Minibinder mutations against an Actinomyces ribosomal protein S18-alanine N-acetyltransferase

A tyrosine, the first of two in a row in a loop, was the most distinctive residue of the site studied on ribosomal protein S18-alanine N-acetyltransferase from Actinomyces. The binder was a 77-residue minibinder. All structures and outcomes here came from a structure prediction model, not from measurement, and real binding may differ.

Target sequence: MPTLRLRAMRKADLSWVAQAERQLFSAEAWSPQLLASELDAMESLDDRFYVVAEVDATMAGYAGVWLGDSADVLTIATLPHFRRQGVGRALLNALLDAAAERECEAVLLEVRASNDGAIALYKGAGFKAIAKRRAYYTHPREDAVVMRKKLAAGLFSKSRVP

Starting binder sequence: GTRYIKVVVEPADDPNYYRVTVILRDDDDGDGADERVLKTKRAKKKNVNDDDLDAFGHFYKRELNEPLDIELEYRDE

Predicted complex (target, then binder):
């Protein structure tokens, strides 16, 4: 059975993350410089979390989240060879766990309205669509669905009257 | 018009926080009213610097799938 392992992203991962970025996103790939500065921020600040997924010691994907009062998913990327093997769900769950540990009230993301697979994944993880933004994306032009998962801190915030 | 990302940083209700707003701006027809708010977020002041805000703009630039310039604007007293 292939072994799926999650761990915090480290600077040693940057060369292969940068390569994966070019493969997955081409001209819109995050630069190696941006990735390096994000890992510096994660080490020195408490508002980022980046995770990598490995299958049998081979990189399978990565994800990142910005942590505040609410958490914002920055990316969830699964390399093509590892799709439909639970990697995306495992990455998402790692981000949700990080947000819950930081007592974020909710986790938010935007997704192309046509991306039925990602929307189904998010719904299965407890996200709900809360808004639709017309023509949010370009190239191609497309609406976004804004999705939110309330976390335990957010579910009880209005019931915690002093 | 010229399209760019503007990251606006201003005081939040809690004095230890900024309100950070990422805006897609379409200028150049002489009307700055073409703004779309992409995200608003509260961020702890101690965790915010120019490199951090520039990086946040780049995250939403990728979501837009096009090369756009990033402008930072600190608003406040």
């Amino acid at each position: 059975m292939p072994t799926l392992r999650l761990r915090a992203m480290r600077k040693a991962d940057l060369s292969w993350v940068a390569q994966a970025e070019r493969q997955l996103f081409s001209a819109e790939a995050w630069s190696p410089q941006l990735l390096a500065s994000e890992l510096d921020a994660m080490e020195s600040l408490d508002d980022r979390f980046y995770v990598v997924a490995e299958v049998d010691a081979t990189m399978a994907g990565y994800a990142g989240v910005w942590l505040g009062d609410s958490a914002d998913v920055l990316t969830i990327a699964t390399l093509p060879h590892f799709r439909r093997q639970g990697v995306g769900r495992a990455l998402l769950n790692a981000l949700l766990d990080a947000a819950a540990e930081r007592e974020c009230e909710a986790v938010l993301l935007e997704v192309r309205a046509s991306n039925d697979g990602a929307i189904a994944l998010y719904k299965g993880a407890g996200f709900k669509a809360i808004a639709k933004r017309r023509a949010y994306y370009t190239h191609p032009r497309e609406d976004a669905v804004v999705m939110r998962k309330k976390l335990a801190a957010g579910l009880f915030s209005k019931s915690r009257v002093p | 018009g010229t399209r760019y990302i503007k990251v606006v940083v201003e005081p939040a209700d809690d004095p230890n926080y900024y309100r950070v707003t990422v805006i897609l701006r379409d200028d150049d027809d002489g009307d700055g009213a073409d703004e779309r708010v992409l995200k608003t977020k509260r961020a702890k002041k101690k965790n915010v610097n120019d490199d951090d805000l520039d990086a946040f703009g780049h995250f939403y630039k990728r979501e837009l799938n096009e090369p756009l310039d990033i402008e930072l604007e600190y608003r406040d007293e």

The model could not place the starting binder on the target with confidence. Each mutant was made from, and compared with, the best design up to that point, called the parent sequence.

Mutant 1. Here R62Y lowered predicted binding. It exchanged a flexible, positively charged side chain in the binder's first helix for an aromatic one. Neither version had a reliable position on the target, so there were no contacts to explain the decline. The starting design remained the parent sequence.

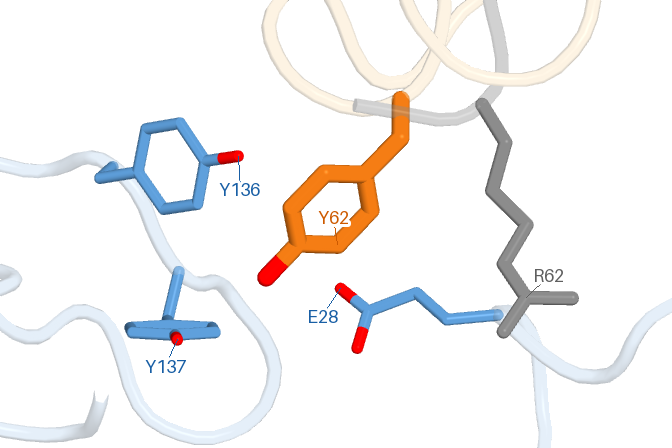
R62Y, with the old binder laid onto the new pose, showing the old side chain in gray, the new one in orange and target Glu28, Tyr136 and Tyr137 in blue. These views use one predicted model apiece and draw its polar contacts as dashes; a bond that most other predictions lack is treated as absent in the text.

Mutant 2. The predicted grip of the K41Q variant on the target loosened. The mutation removed a positive charge from the binder's third strand while keeping a polar side chain. The binding mode was uncertain both before and after, which left the cause open, and Lys41 was retained.

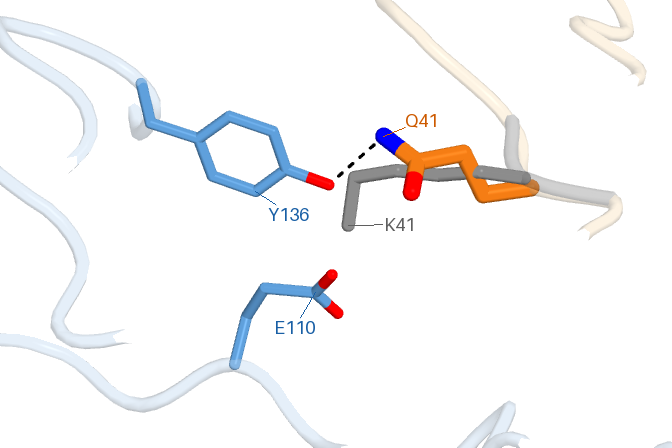
K41Q near target Glu110 and Tyr136, with the old binder laid onto the new pose.

Mutant 3. Applied to the parent sequence, R36A was predicted to disfavor binding. It cut a long, basic side chain on the third strand back to a methyl group. Again neither design docked convincingly, so the loss could not be traced to a particular interaction. The mutation was dropped.

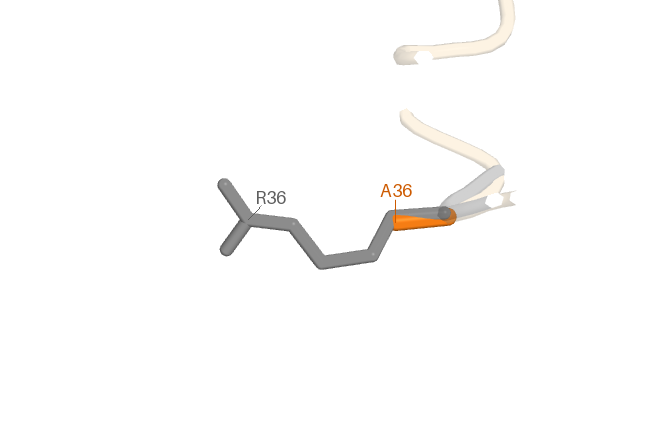
R36A, with the old binder laid onto the new pose and no target residue close enough to be drawn.

Mutant 4. With R62Q, the modelled hold of the binder on the target loosened. Glutamine kept some of the reach and hydrogen-bonding ability of arginine at this helix position, but not its charge. The complex was still too uncertain to interpret, and Arg62 stayed.

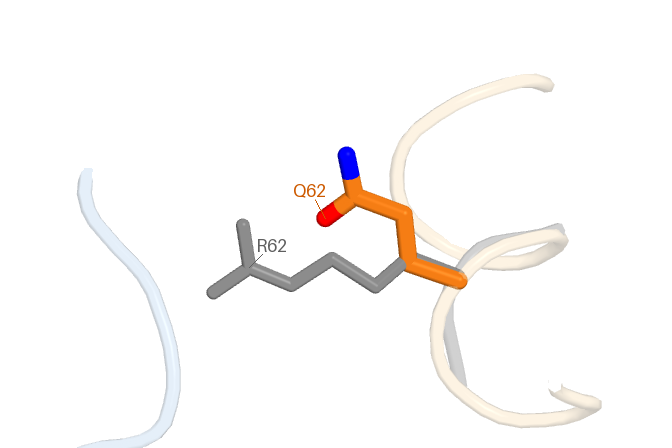
R62Q, with the old binder laid onto the new pose and no target residue within drawing distance.

Mutant 5. For predicted binding to the target, E63Q was strongly beneficial. With glutamate at this position in the first helix there had been no dependable pose, whereas with glutamine the binder settled against a target loop. Gln63 lay against target Tyr136 and Tyr137, hydrogen-bonded to Tyr136, and made a main-chain hydrogen bond with the backbone of Thr138. The two side chains are almost the same size, so the gain probably came from their chemistry. The amide could donate a hydrogen bond, and it spared the binder a negative charge among aromatic rings and near target Glu110. This mutant became the parent sequence.

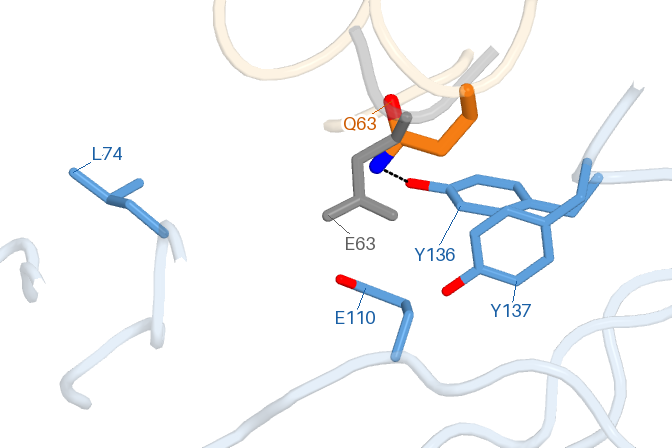
E63Q among target Leu74, Glu110, Tyr136 and Tyr137.

Mutant 6. Here L64G sharply lowered predicted binding. Binder Leu64, at the end of the first helix, had hydrogen-bonded through its backbone to target Thr138, and with glycine the model no longer found a trustworthy pose. Glycine has the same backbone groups, so the effect was probably indirect. Losing the leucine side chain and adding flexibility may have unsettled the helix end that faced the target loop. Leu64 was kept.

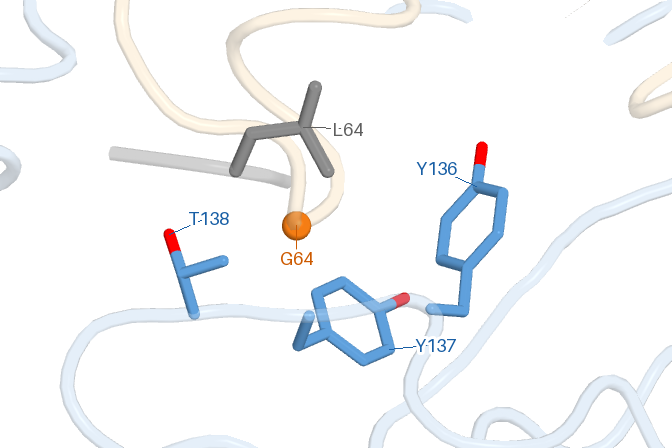
L64G beside target Tyr136, Tyr137 and Thr138.

Mutant 7. The computed grip of the Q63L variant on the target loosened. Leucine still rested against target Tyr136 and Tyr137 and kept the backbone bond with Thr138, but it could not make the side-chain hydrogen bond to Tyr136. Binder Leu64 and Asn65 gained hydrogen bonds to target His139, while binder Asn47 lost its bond to target Asp47. Since leucine supported a pose and glutamate had not, the position seemed to need an uncharged side chain first, with the polar amide as a further advantage. Gln63 stayed in the parent sequence.

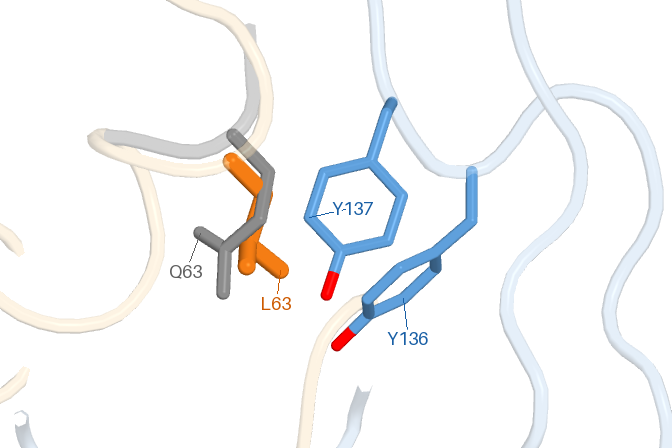
Q63L against target Tyr136 and Tyr137.

Mutant 8. Applied to the parent sequence, N65T strongly disfavored binding in the prediction. Binder Asn65, in the loop after the first helix, had nestled against target Glu28 and His139. Threonine kept the contact with Glu28 and met His139 through a hydrogen bond instead, and binder Arg62 gained a hydrogen bond to target Thr75. These contacts did not account for so large a loss. One possibility was that branched threonine suited the backbone shape of the loop less well than asparagine. The mutation was not carried forward.

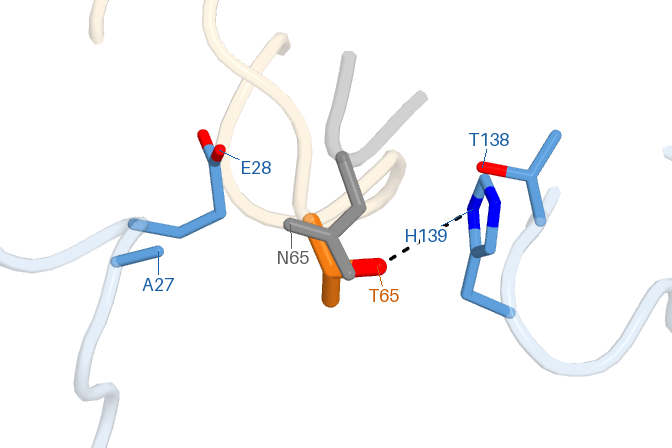
N65T with target Ala27, Glu28, Thr138 and His139.

Mutant 9. With A43D, the predicted hold of the binder on the target loosened greatly. Binder Ala43, on the third strand, had only grazed target Trp66, yet aspartate left the binder without a well-defined placement. A carboxylate beside that indole ring and near target Asp47 may have been both costly to desolvate and repelled. Aspartate is also generally a poor strand former. Ala43 was retained.

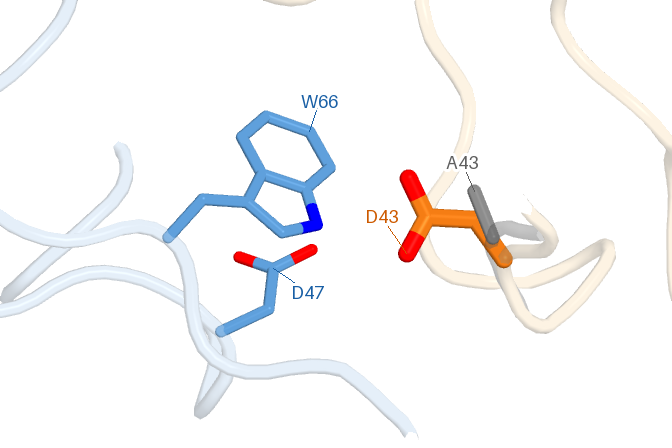
A43D near target Asp47 and Trp66, with the variant laid onto the earlier design's pose.

Mutant 10. For binding to the target, R62V was predicted to be highly detrimental. In the docked parent sequence, binder Arg62 formed a salt bridge with target Glu21 and ran alongside Phe25, Glu28 and Trp30. With valine, confidence in the whole pose was lost. A pocket lined with acids and aromatic rings suits arginine, whose long chain and flat, positive tip can engage both. Valine presumably lacked the reach as well as the charge, and it was rejected.

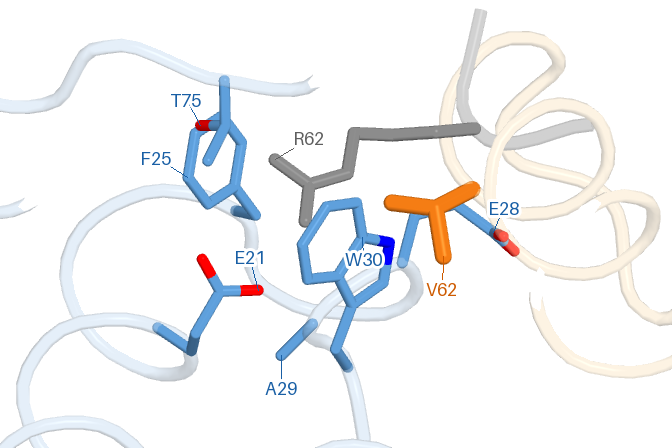
R62V with target Glu21, Phe25, Glu28, Ala29, Trp30 and Thr75, the variant laid onto the earlier design's pose.

Mutant 11. Here A55E lowered predicted binding by a large margin. Binder Ala55, in the first helix, had made only light contact with target Leu34, Glu38 and Arg48, and the glutamate mutant could not be docked reliably. Although Arg48 offered a possible partner, the larger acidic side chain probably crowded Leu34 or was repelled by Glu38. As at position 43, light contact did not mean that any side chain would fit. The parent sequence kept its alanine.

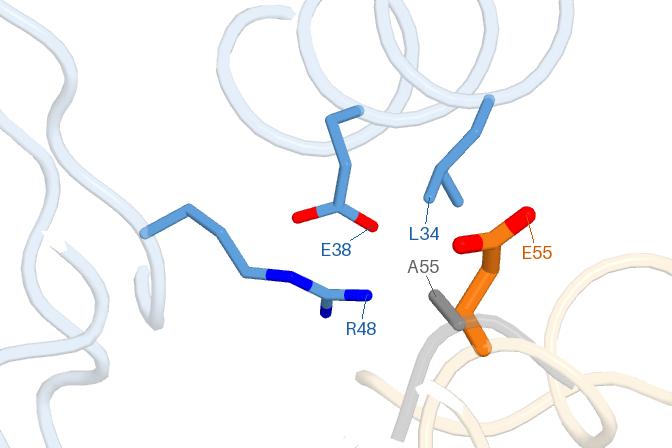
A55E among target Leu34, Glu38 and Arg48, with the variant laid onto the earlier design's pose.

Mutant 12. The modelled grip of the Y60M variant on the target loosened considerably. Binder Tyr60, in the first helix, had just brushed target Asp72, Leu74, Glu110 and Tyr136. Methionine pressed against Tyr136, as did binder Leu38, and binder Arg62 gained a hydrogen bond to target Thr75. However, binder Gln63 lost its backbone bond with target Thr138. The rigid tyrosine ring may have helped hold the helix in line with the target loop, a role that closer local packing could not replace. Tyr60 was kept.

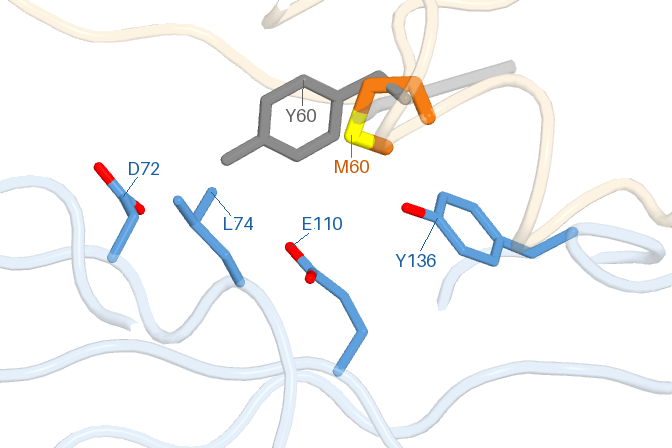
Y60M with target Asp72, Leu74, Glu110 and Tyr136.

Mutant 13. Applied to the parent sequence, K41R favored predicted binding. Binder Lys41, on the third strand, had lain against target Trp66 and formed a salt bridge with Asp72. Arginine kept the Trp66 contact but not the salt bridge. Further along the strand, binder Arg36 and Leu38 came to rest against target Tyr136, and Arg36 also hydrogen-bonded to its backbone. In exchange, binder Lys44 lost a salt bridge with target Asp46, binder Asn47 lost its packing against target Asp47, and binder Gln63 lost its hydrogen bond to Tyr136. The gain may have come from a better seating of the strand, with the flat guanidinium group suiting the tryptophan ring. This mutant became the parent sequence.

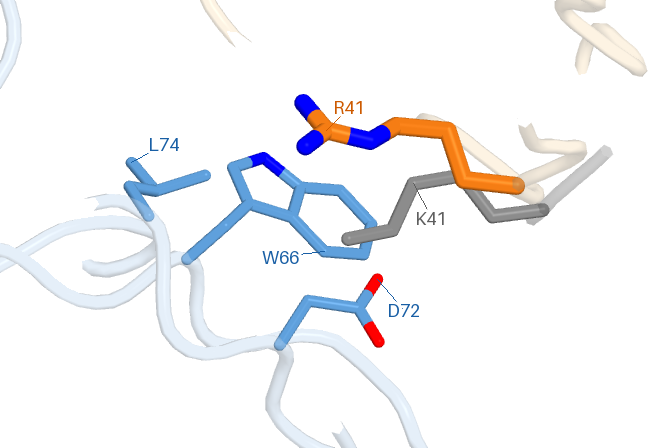
K41R beside target Trp66, Asp72 and Leu74.

Mutant 14. With N47Q, the computed hold of the binder on the target became much looser. Binder Asn47, in the loop before the first helix, had touched target Leu45 and hydrogen-bonded to target Asp47. Glutamine kept the Leu45 contact but lost the hydrogen bond. Both residues end in an amide, so the extra methylene probably carried that group out of position. The mutation was discarded.

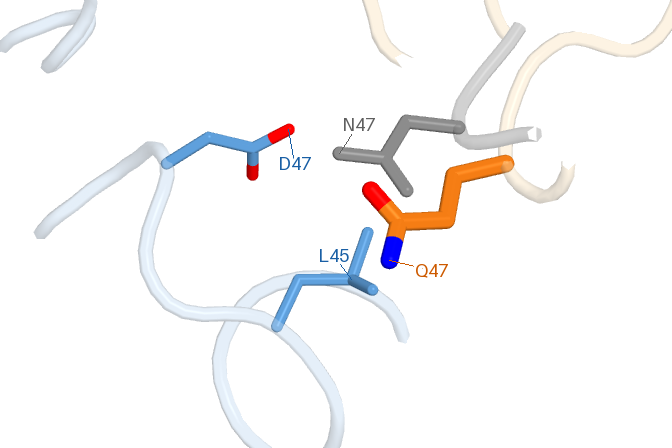
N47Q next to target Leu45 and Asp47.

Mutant 15. For predicted binding to the target, R62E was severely detrimental. In this parent sequence, binder Arg62 hydrogen-bonded to target Thr75, in addition to pairing with Glu21 and lying against Phe25, Glu28 and Trp30. The glutamate mutant had no credible pose. Reversing the charge likely turned the attraction to Glu21 into repulsion, with Glu28 adding to it. Arg62 was retained.

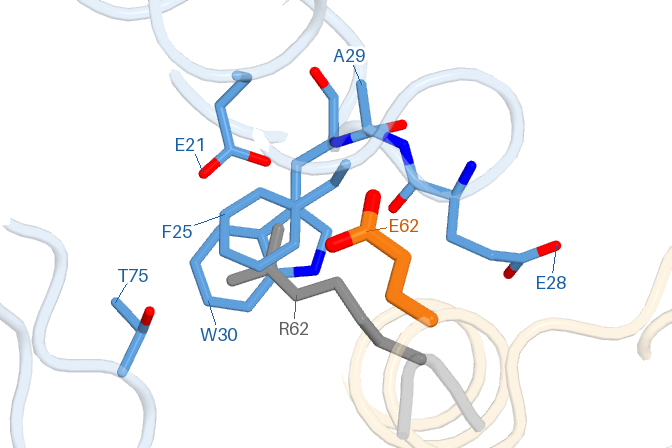
R62E with target Glu21, Phe25, Glu28, Ala29, Trp30 and Thr75, the variant laid onto the earlier design's pose.

Mutant 16. Here R3V greatly lowered predicted binding. Binder Arg3, on the first strand, had made only a glancing contact with target Thr138, and valine made no lasting contact at all. Binder Phe56 gained packing against target Trp66, and binder Gln63 regained its hydrogen bond to Tyr136. But Gln63 lost both its bond to Tyr137 and its backbone bond to Arg112, and binder Asn65 no longer lay against target His139. The damage therefore appeared to be indirect, perhaps a shift of the helix end along the target loop. The parent sequence was unchanged.

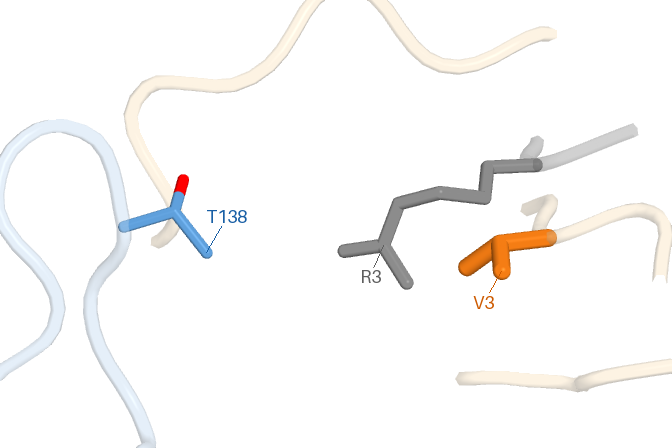
R3V near target Thr138.

Mutant 17. The predicted grip of the R62L variant on the target loosened markedly. The interactions of binder Arg62 with target Glu21, Phe25, Glu28, Trp30 and Thr75 all disappeared. The binder took up a different pose, in which Leu62 leaned on target Gln33 and Leu34. Hydrophobic bulk alone was apparently not enough to hold this helix position in the pocket, and the mutation was not kept.

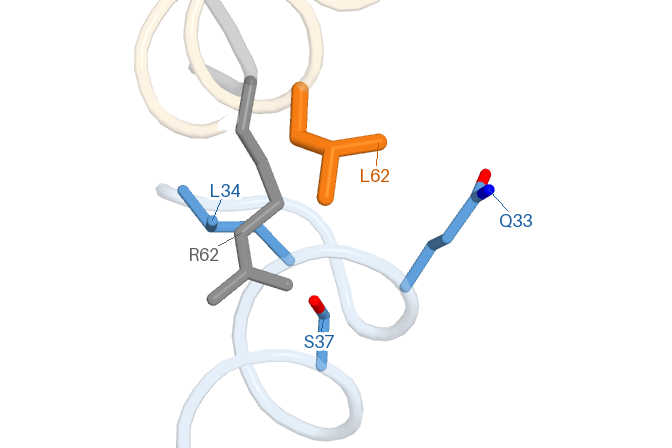
R62L with target Gln33, Leu34 and Ser37, the old binder laid onto the new pose.

The best design overall was mutant 13, which carried K41R+E63Q relative to the start. Its predicted binding was far better than that of the starting binder, and its interface was modelled with confidence.

Final binder sequence: GTRYIKVVVEPADDPNYYRVTVILRDDDDGDGADERVLKTRRAKKKNVNDDDLDAFGHFYKRQLNEPLDIELEYRDE

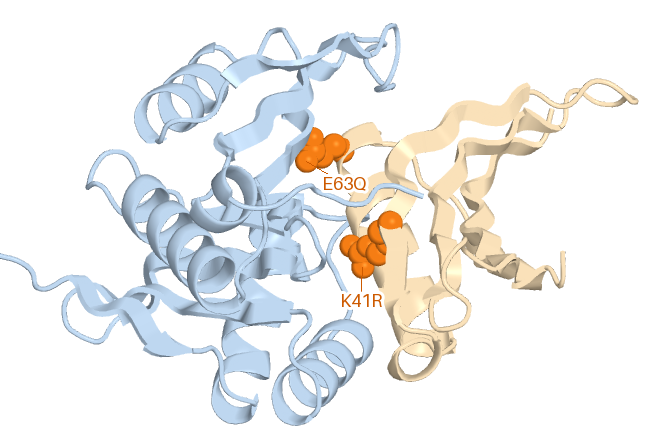
The whole final complex, with the target in pale blue, the binder in pale orange and the side chains changed by K41R+E63Q as orange spheres.

The predictions favored a binder that met the target's tyrosine loop with both a helix end and a strand. At the helix end, position 63 did best with a neutral amide. In the final model, binder Gln63 hydrogen-bonded to target Tyr137, Leu64 lay against the same ring, and Leu64, Asn65 and Glu66 bonded to target Thr138 or His139. Beside them, position 62 called for a long, positive side chain, which reached target Glu21 in the pocket lined by Phe25 and Trp30. All five replacements for that arginine fared worse, although two were tried before there was a reliable pose.

On the strand, binder Arg36 and Leu38 covered target Tyr136, and arginine was preferred to lysine at position 41 against target Trp66. Positions that were never mutated also contributed to the modelled interface. Binder Lys39 paired with target Asp72 and Glu110, Arg42 with Asp69, Lys61 with Glu28 and Asp52 with Arg48, while binder Phe59 sat against target Trp30, Glu38 and Leu74.

The predictions also favored keeping binder Asn47 short enough to bond to target Asp47, and leaving Arg3, Ala43, Ala55, Tyr60, Leu64 and Asn65 in place, even where their direct contacts were slight. The clearest thing to avoid against this largely acidic and aromatic site was negative charge at binder positions 43, 55, 62 and 63, each of which left the model without a dependable complex.